Fitting a nanobody to an ATPase N-terminal domain

This site posed a mixed chemical problem: a binder had to cover exposed leucines, methionines and aromatic rings while accommodating nearby arginines and the polar backbone of the loops. The target was an ATPase F1/V1/A1 complex alpha/beta subunit N-terminal domain-containing protein from Candidatus Collierbacteria. All structures and binding outcomes here were computed, and none came from an assay.

Target sequence: MKITGKIIGVVGGVARVKFGQAMPKIYELCEGPNRSLIMVYASHGTSVVDCLILRGRGGLGADEEITATGEIMQVPAGMQLWGE

Starting nanobody: EVQLVESGGGLVQPGGSLRLSCAASGFTFSDYDFAWFRQAPGKEREGVSGIITSDGSTYYADSVKGRFTISSDNAKNTVYLQMNSLRPEDTAVYYCARGFAVDLYGRRMFLLDYWGKGTLVTVSS

This is the structural model for those sequences.
């Protein structure tokens, strides 16, 4: 069974996605159109998550389908903050 | 399998130069962004430089600005770090890492998901 959701909106590099019966896990990678890639970053209640856009930012918008991959990104490997 | 293989480290005198290379294989190079970070004995790992492969944008830690230059050769799946005007405090193991440049609340971050084994740079007279 695929875990799928739809983008509600995109603001500042973050996509808000509504999922149906099943929810992806924190840090789970999800795929969208045109090889876009997003990562679940935070939960908003029972069916909505905020995702960081890793690839394909200019091509993601509302109503696009997102599919969870089951793969968890190893975020502790490093987060480095540069610039502003 | 994903591999990042750093090379070019060694012993160099203060004021000298080294060029580090990071050969990437086992994944589509253009799907990722890259960074160098370093760790000196007894210190926490710190970011050195980053590059966004899609547009060539580069980022540097304040301690290395003007002395270090990151670049990539996308055709050769290789990332470089040119290190000039080296100082004893640049002594560290230098790691190449892949990941994604993301925007989070107005701040640019590199979210790194894999790194190599590193190459040692020693700056000493």

Numbering runs sequentially along each chain, without an antibody scheme. Initially, the binder's CDR3 laid Phe100 against target Leu37, Leu54 and Met73, and made backbone hydrogen bonds to target Gly78, Gln80 and Trp82. Each round began from the best design so far, the working design.

In round one, L111A with D113N reduced predicted binding. In CDR3, Leu111 had rested on target Met79, whereas Ala111 met Met39. Asn113, replacing a loosely engaged aspartate, hydrogen-bonded to target Glu71 and touched Met73. The pose shifted, and the new contacts apparently failed to make up for lost packing, including binder Met109 on target Leu81.

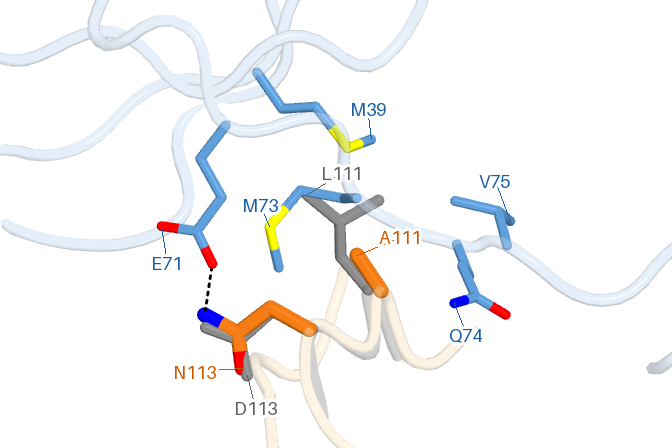
L111A and D113N near target Met39, Glu71 and Met73, with the old binder overlaid on the new pose, old side chains gray, new ones orange and target residues blue. Throughout, dashed lines are the polar contacts of just the one model drawn; only those that persist from model to model count as bonds in the text.

Once R107N and L111Y were made in round two, the modelled interaction was severely undermined. Binder Arg107 had only grazed target Leu81, so a bulky tyrosine replacing the leucine on target Met79 seemed the likelier cause. The variant could not be placed reliably enough to tell.

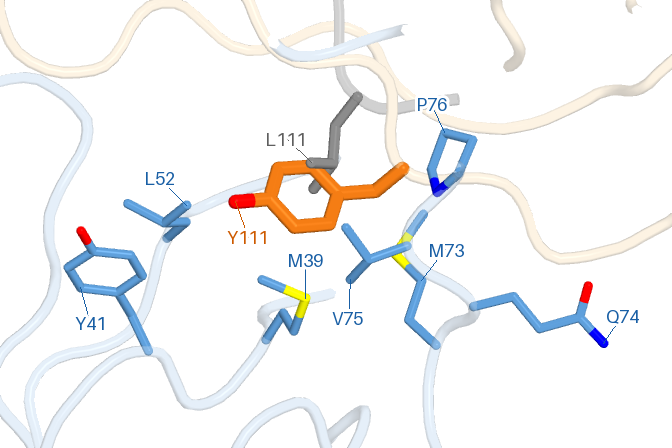
L111Y among target Met39, Tyr41, Leu52 and Met73.

The thing to know about round three's A35Y and F100A is that they greatly weakened the predicted interaction. No credible pose emerged. Ala35 in CDR1 had sat against target Trp82, where tyrosine may not have fitted, while Ala100 lacked the ring that had covered target Leu37, Leu54 and Met73.

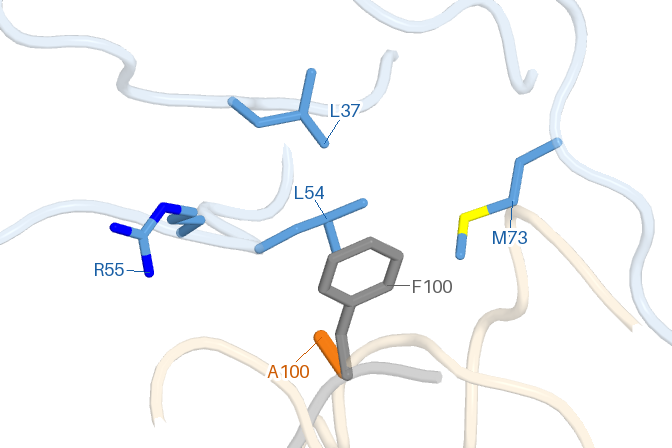
F100A beside target Leu37, Leu54 and Met73.

Y59S with F100I, in round four, left the nanobody a far weaker predicted binder, with no dependable placement. Tyr59 in CDR2 had merely brushed target Gly83. Suspicion therefore fell on Ile100, which was hydrophobic but could not offer phenylalanine's broad, flat face.

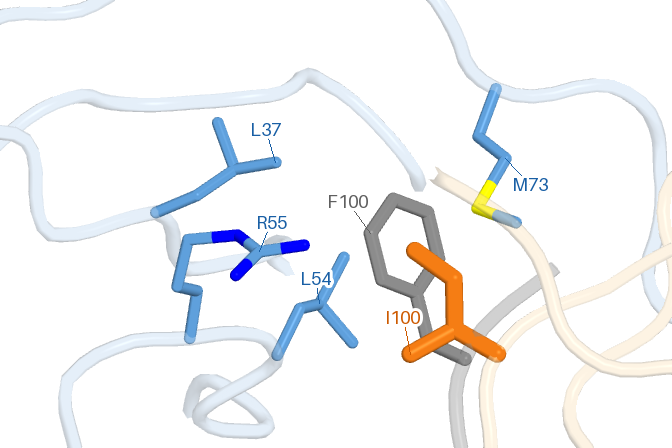
F100I beside target Leu37, Leu54 and Met73.

With D103E and R108N in round five, predicted recognition improved. In CDR3, Asp103 had formed a salt bridge with target Arg57, while Glu103 lay against target Gly12 instead. Asn108 kept the backbone hydrogen bond to target Trp82 and removed a positive charge from beside Arg57. Binder Leu104 and Leu111 also gained packing on target Leu52 and Val75, respectively. Relief of repulsion plausibly helped, though neither swap was tested alone. Both entered the working design.

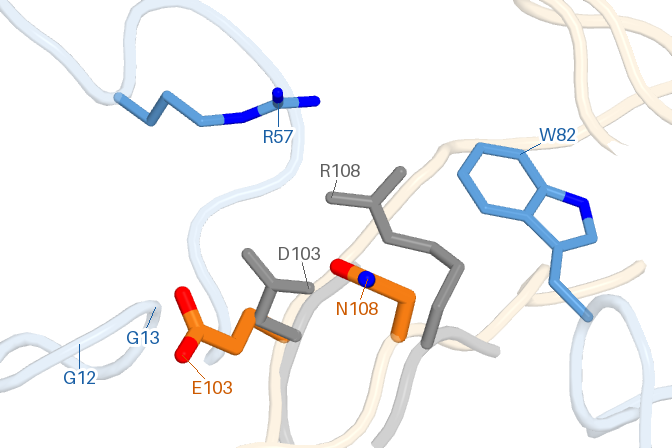
D103E and R108N with target Gly12, Gly13, Arg57 and Trp82.

What V102W and E103D did in round six was sharply reduce predicted binding, leaving the pose unresolved. Binder Val102 had nestled against target Leu54, and Glu103 against Gly12. Aspartate had been accommodated in the starting design, so crowding by the large indole was the more natural suspect.

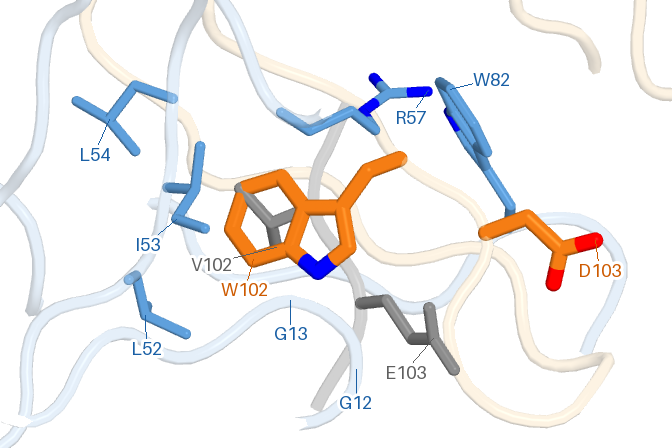
V102W and E103D, overlaid on the earlier design's pose, near target Gly12, Leu52, Leu54 and Arg57.

Once round seven introduced F100V and F110M, the computed interaction was badly undermined, and no convincing complex formed. The binder had given up both the ring on target Leu37, Leu54 and Met73 and the ring on target Trp82. Either loss could have been responsible.

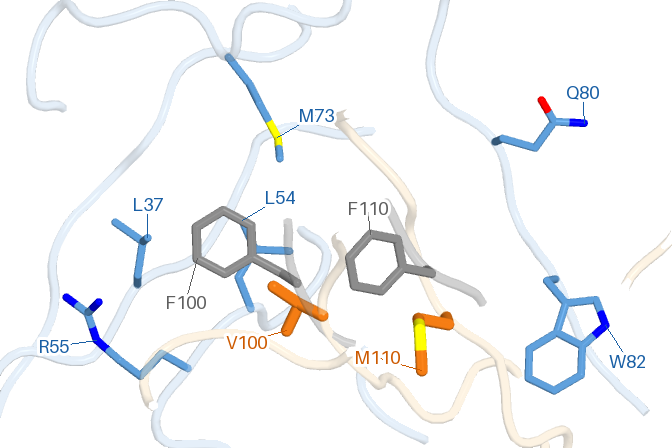
F100V and F110M with target Leu37, Leu54, Met73, Gln80 and Trp82.

Round eight's Y59T and L112Y left the predicted interaction about where it was. Binder Tyr59 by now leaned on target Trp82, as did its threonine replacement. Tyr112 kept the leucine's contact with target Gly78 and added Ala77. Further contacts, including a hydrogen bond from binder Tyr105 to target Asp50, brought no net benefit, and the swaps were not kept.

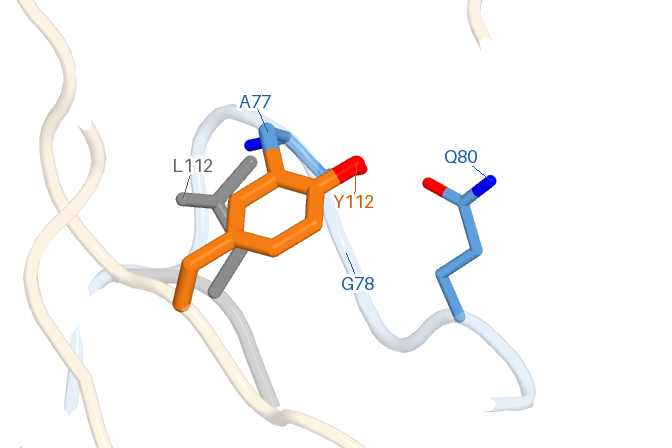
L112Y beside target Ala77, Gly78 and Gln80.

L104V with L112V, in round nine, made the nanobody a stronger predicted binder. Both valines kept the leucines' partners, Val104 on target Tyr41 and Leu52 and Val112 on target Gly78. The gains lay nearby: binder Glu103 reached target Gly13, Tyr105 hydrogen-bonded to target Asp50, and Gly106 made a backbone hydrogen bond to target Gly12. Shorter side chains may have let CDR3 settle closer. Both swaps joined the working design.

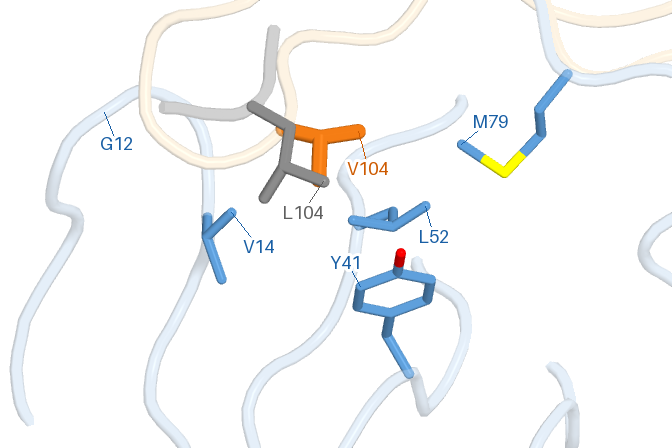
L104V among target Gly12, Val14, Tyr41 and Leu52.

When Y105M and M109F were made in round ten, predicted recognition deteriorated greatly. Tyr105 had bonded to the backbone of target Gly12, lain against Val14 and hydrogen-bonded to Asp50, but Met105 found no lasting partner. Binder residues 102 to 104 also shed contacts. Phe109 retained the methionine's packing on target Met79, Gln80 and Leu81, which pointed toward the missing tyrosine.

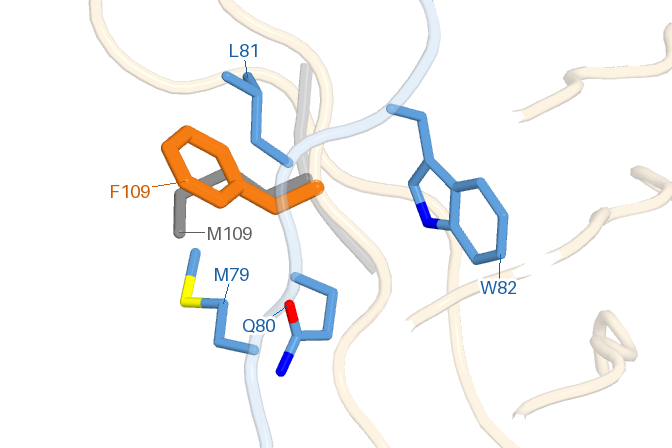
M109F alongside target Met79, Gln80, Leu81 and Trp82.

The effect of N108Y and D113E in round eleven was to reduce predicted binding. Asn108 had held target Trp82 through packing and a backbone hydrogen bond, whereas Tyr108 only skimmed the surface, and binder Arg107 came off target Leu81. Glu113 touched target Met73 as the aspartate had, so the added ring probably disturbed the backbone pairing.

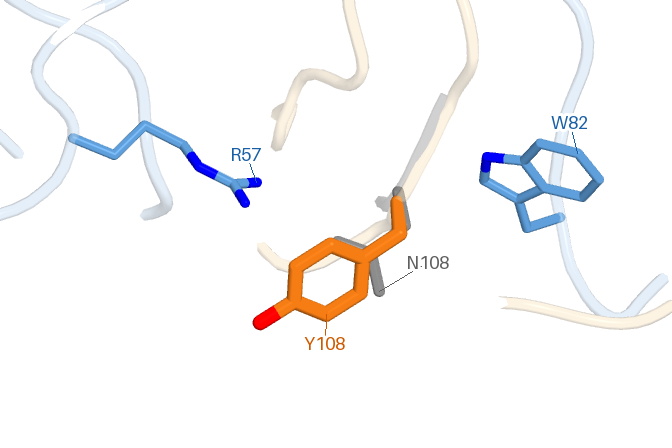
N108Y near target Arg57 and Trp82.

Once Y105R and F110W were in place in round twelve, the modelled interaction was much weaker. Trp110 preserved the backbone bond to target Gln80 and the packing against Trp82. Arg105, however, held none of the tyrosine's contacts, even though its charge might have suited target Asp50. Binder residues 102 to 104 loosened again, suggesting that Tyr105 anchored this stretch.

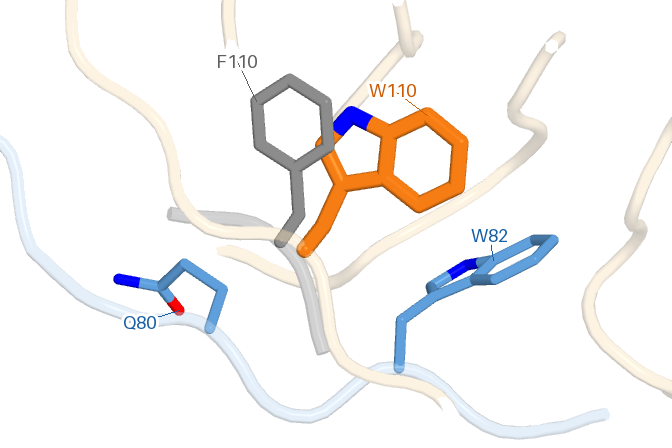
F110W beside target Gln80 and Trp82.

Round thirteen's D31G and Y105F weakened the predicted interaction. Gly31 in CDR1 forfeited the salt bridge to target Arg35. Phe105 kept the backbone bond to target Gly12 and the packing on Val14 but, lacking a hydroxyl, lost Asp50. The setback was milder than in the methionine and arginine variants, consistent with a useful ring, although the accompanying swaps differed.

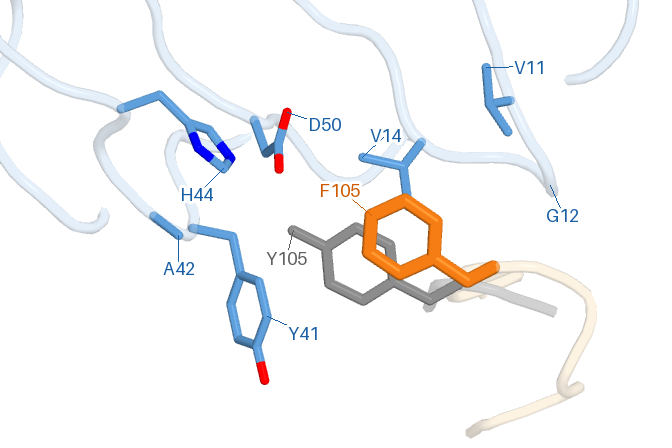
Y105F among target Gly12, Val14, Tyr41 and Asp50.

V102R with F110L, in round fourteen, left a far weaker predicted binder whose position was uncertain. Val102 had been lying against target Leu52 and Leu54, an unwelcoming place for a long, charged side chain. Leu110 also removed the aromatic partner of target Trp82, and either swap could have done the damage.

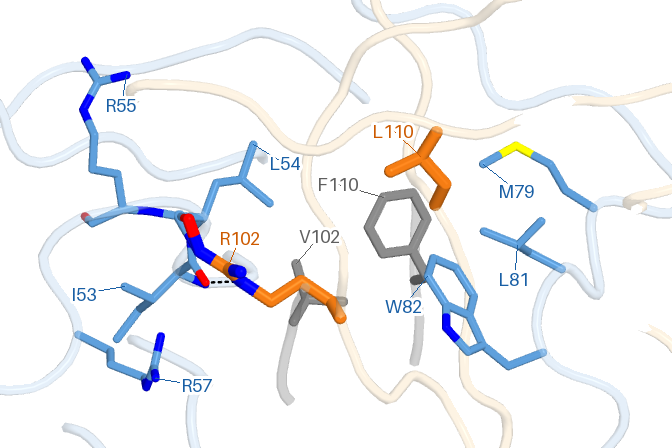
V102R and F110L near target Leu54, Arg55, Arg57 and Trp82.

With G50L and R107Y in round fifteen, predicted recognition deteriorated. In CDR2, Leu50 reached target Trp82, which the glycine had scarcely met, but Tyr107 lost the arginine's hold on target Leu81. The backbone bonds from binder Tyr105 and Gly106 to target Gly12 also disappeared, probably outweighing the added packing.

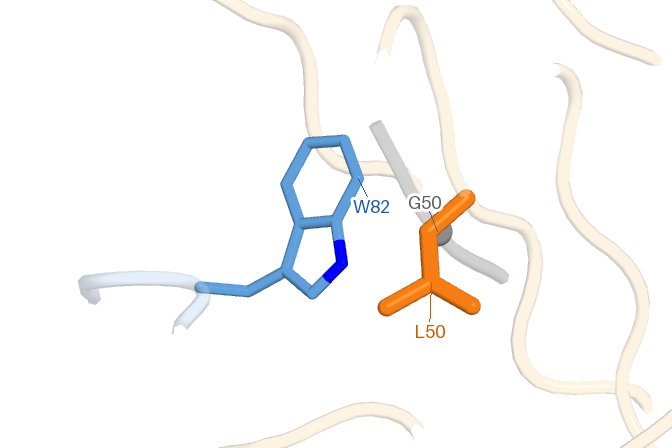
G50L beside target Trp82.

What G50T and L111V did in round sixteen was reduce predicted binding. Thr50 gained contact with target Trp82 while binder Phe110 lost it, perhaps through competition for space. Val111 still met target Met73 and Met79 but fell short of Met39, which the leucine had by then reached.

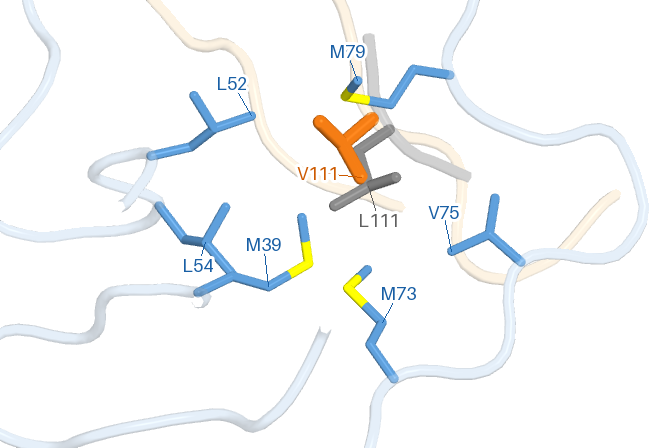
L111V among target Met39, Met73 and Met79.

The best design overall was therefore the one from round nine, carrying D103E, L104V, R108N and L112V. It was predicted to bind far better than the starting nanobody, with moderate confidence in the modelled interface.

Final nanobody: EVQLVESGGGLVQPGGSLRLSCAASGFTFSDYDFAWFRQAPGKEREGVSGIITSDGSTYYADSVKGRFTISSDNAKNTVYLQMNSLRPEDTAVYYCARGFAVEVYGRNMFLVDYWGKGTLVTVSS

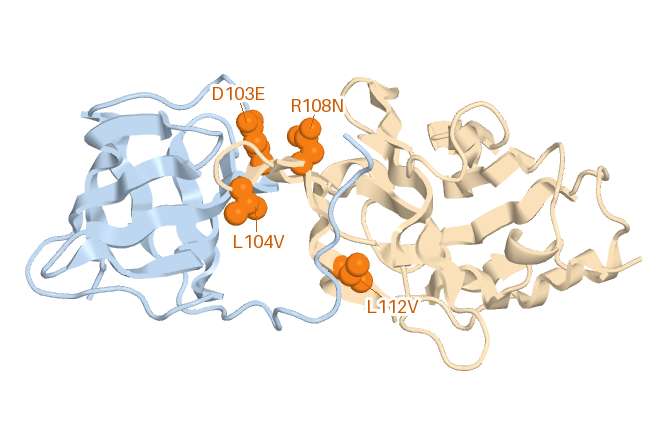
The final complex, with the target pale blue, the binder pale orange and side chains changed from the start as orange spheres.

The predictions favored a CDR3 that combined hydrophobic packing with backbone hydrogen bonds to target Gly12, Gln80 and Trp82. They preferred phenylalanine at binder position 100, over target Leu37, Leu54 and Met73, and at 110, against target Trp82. At binder position 105 they preferred tyrosine, offering a ring to target Val14 and a hydroxyl to Asp50. Elsewhere on the binder, compact valines suited 102, 104 and 112, leucine at 111 spanned the target's methionines, and a small neutral residue at 108 worked alongside Glu103. Binder Asp31 supplied a salt bridge to target Arg35.

The predictions disfavored variants that removed those rings, shortened or enlarged binder Leu111, put bulk or charge at 102, or added bulk at 50 or 108. They also leaned against positive charge beside target Arg57. Because every swap came with a partner, these preferences remain inferences, but preserving the loop's fit and backbone bonds generally fared better than adding side-chain bulk.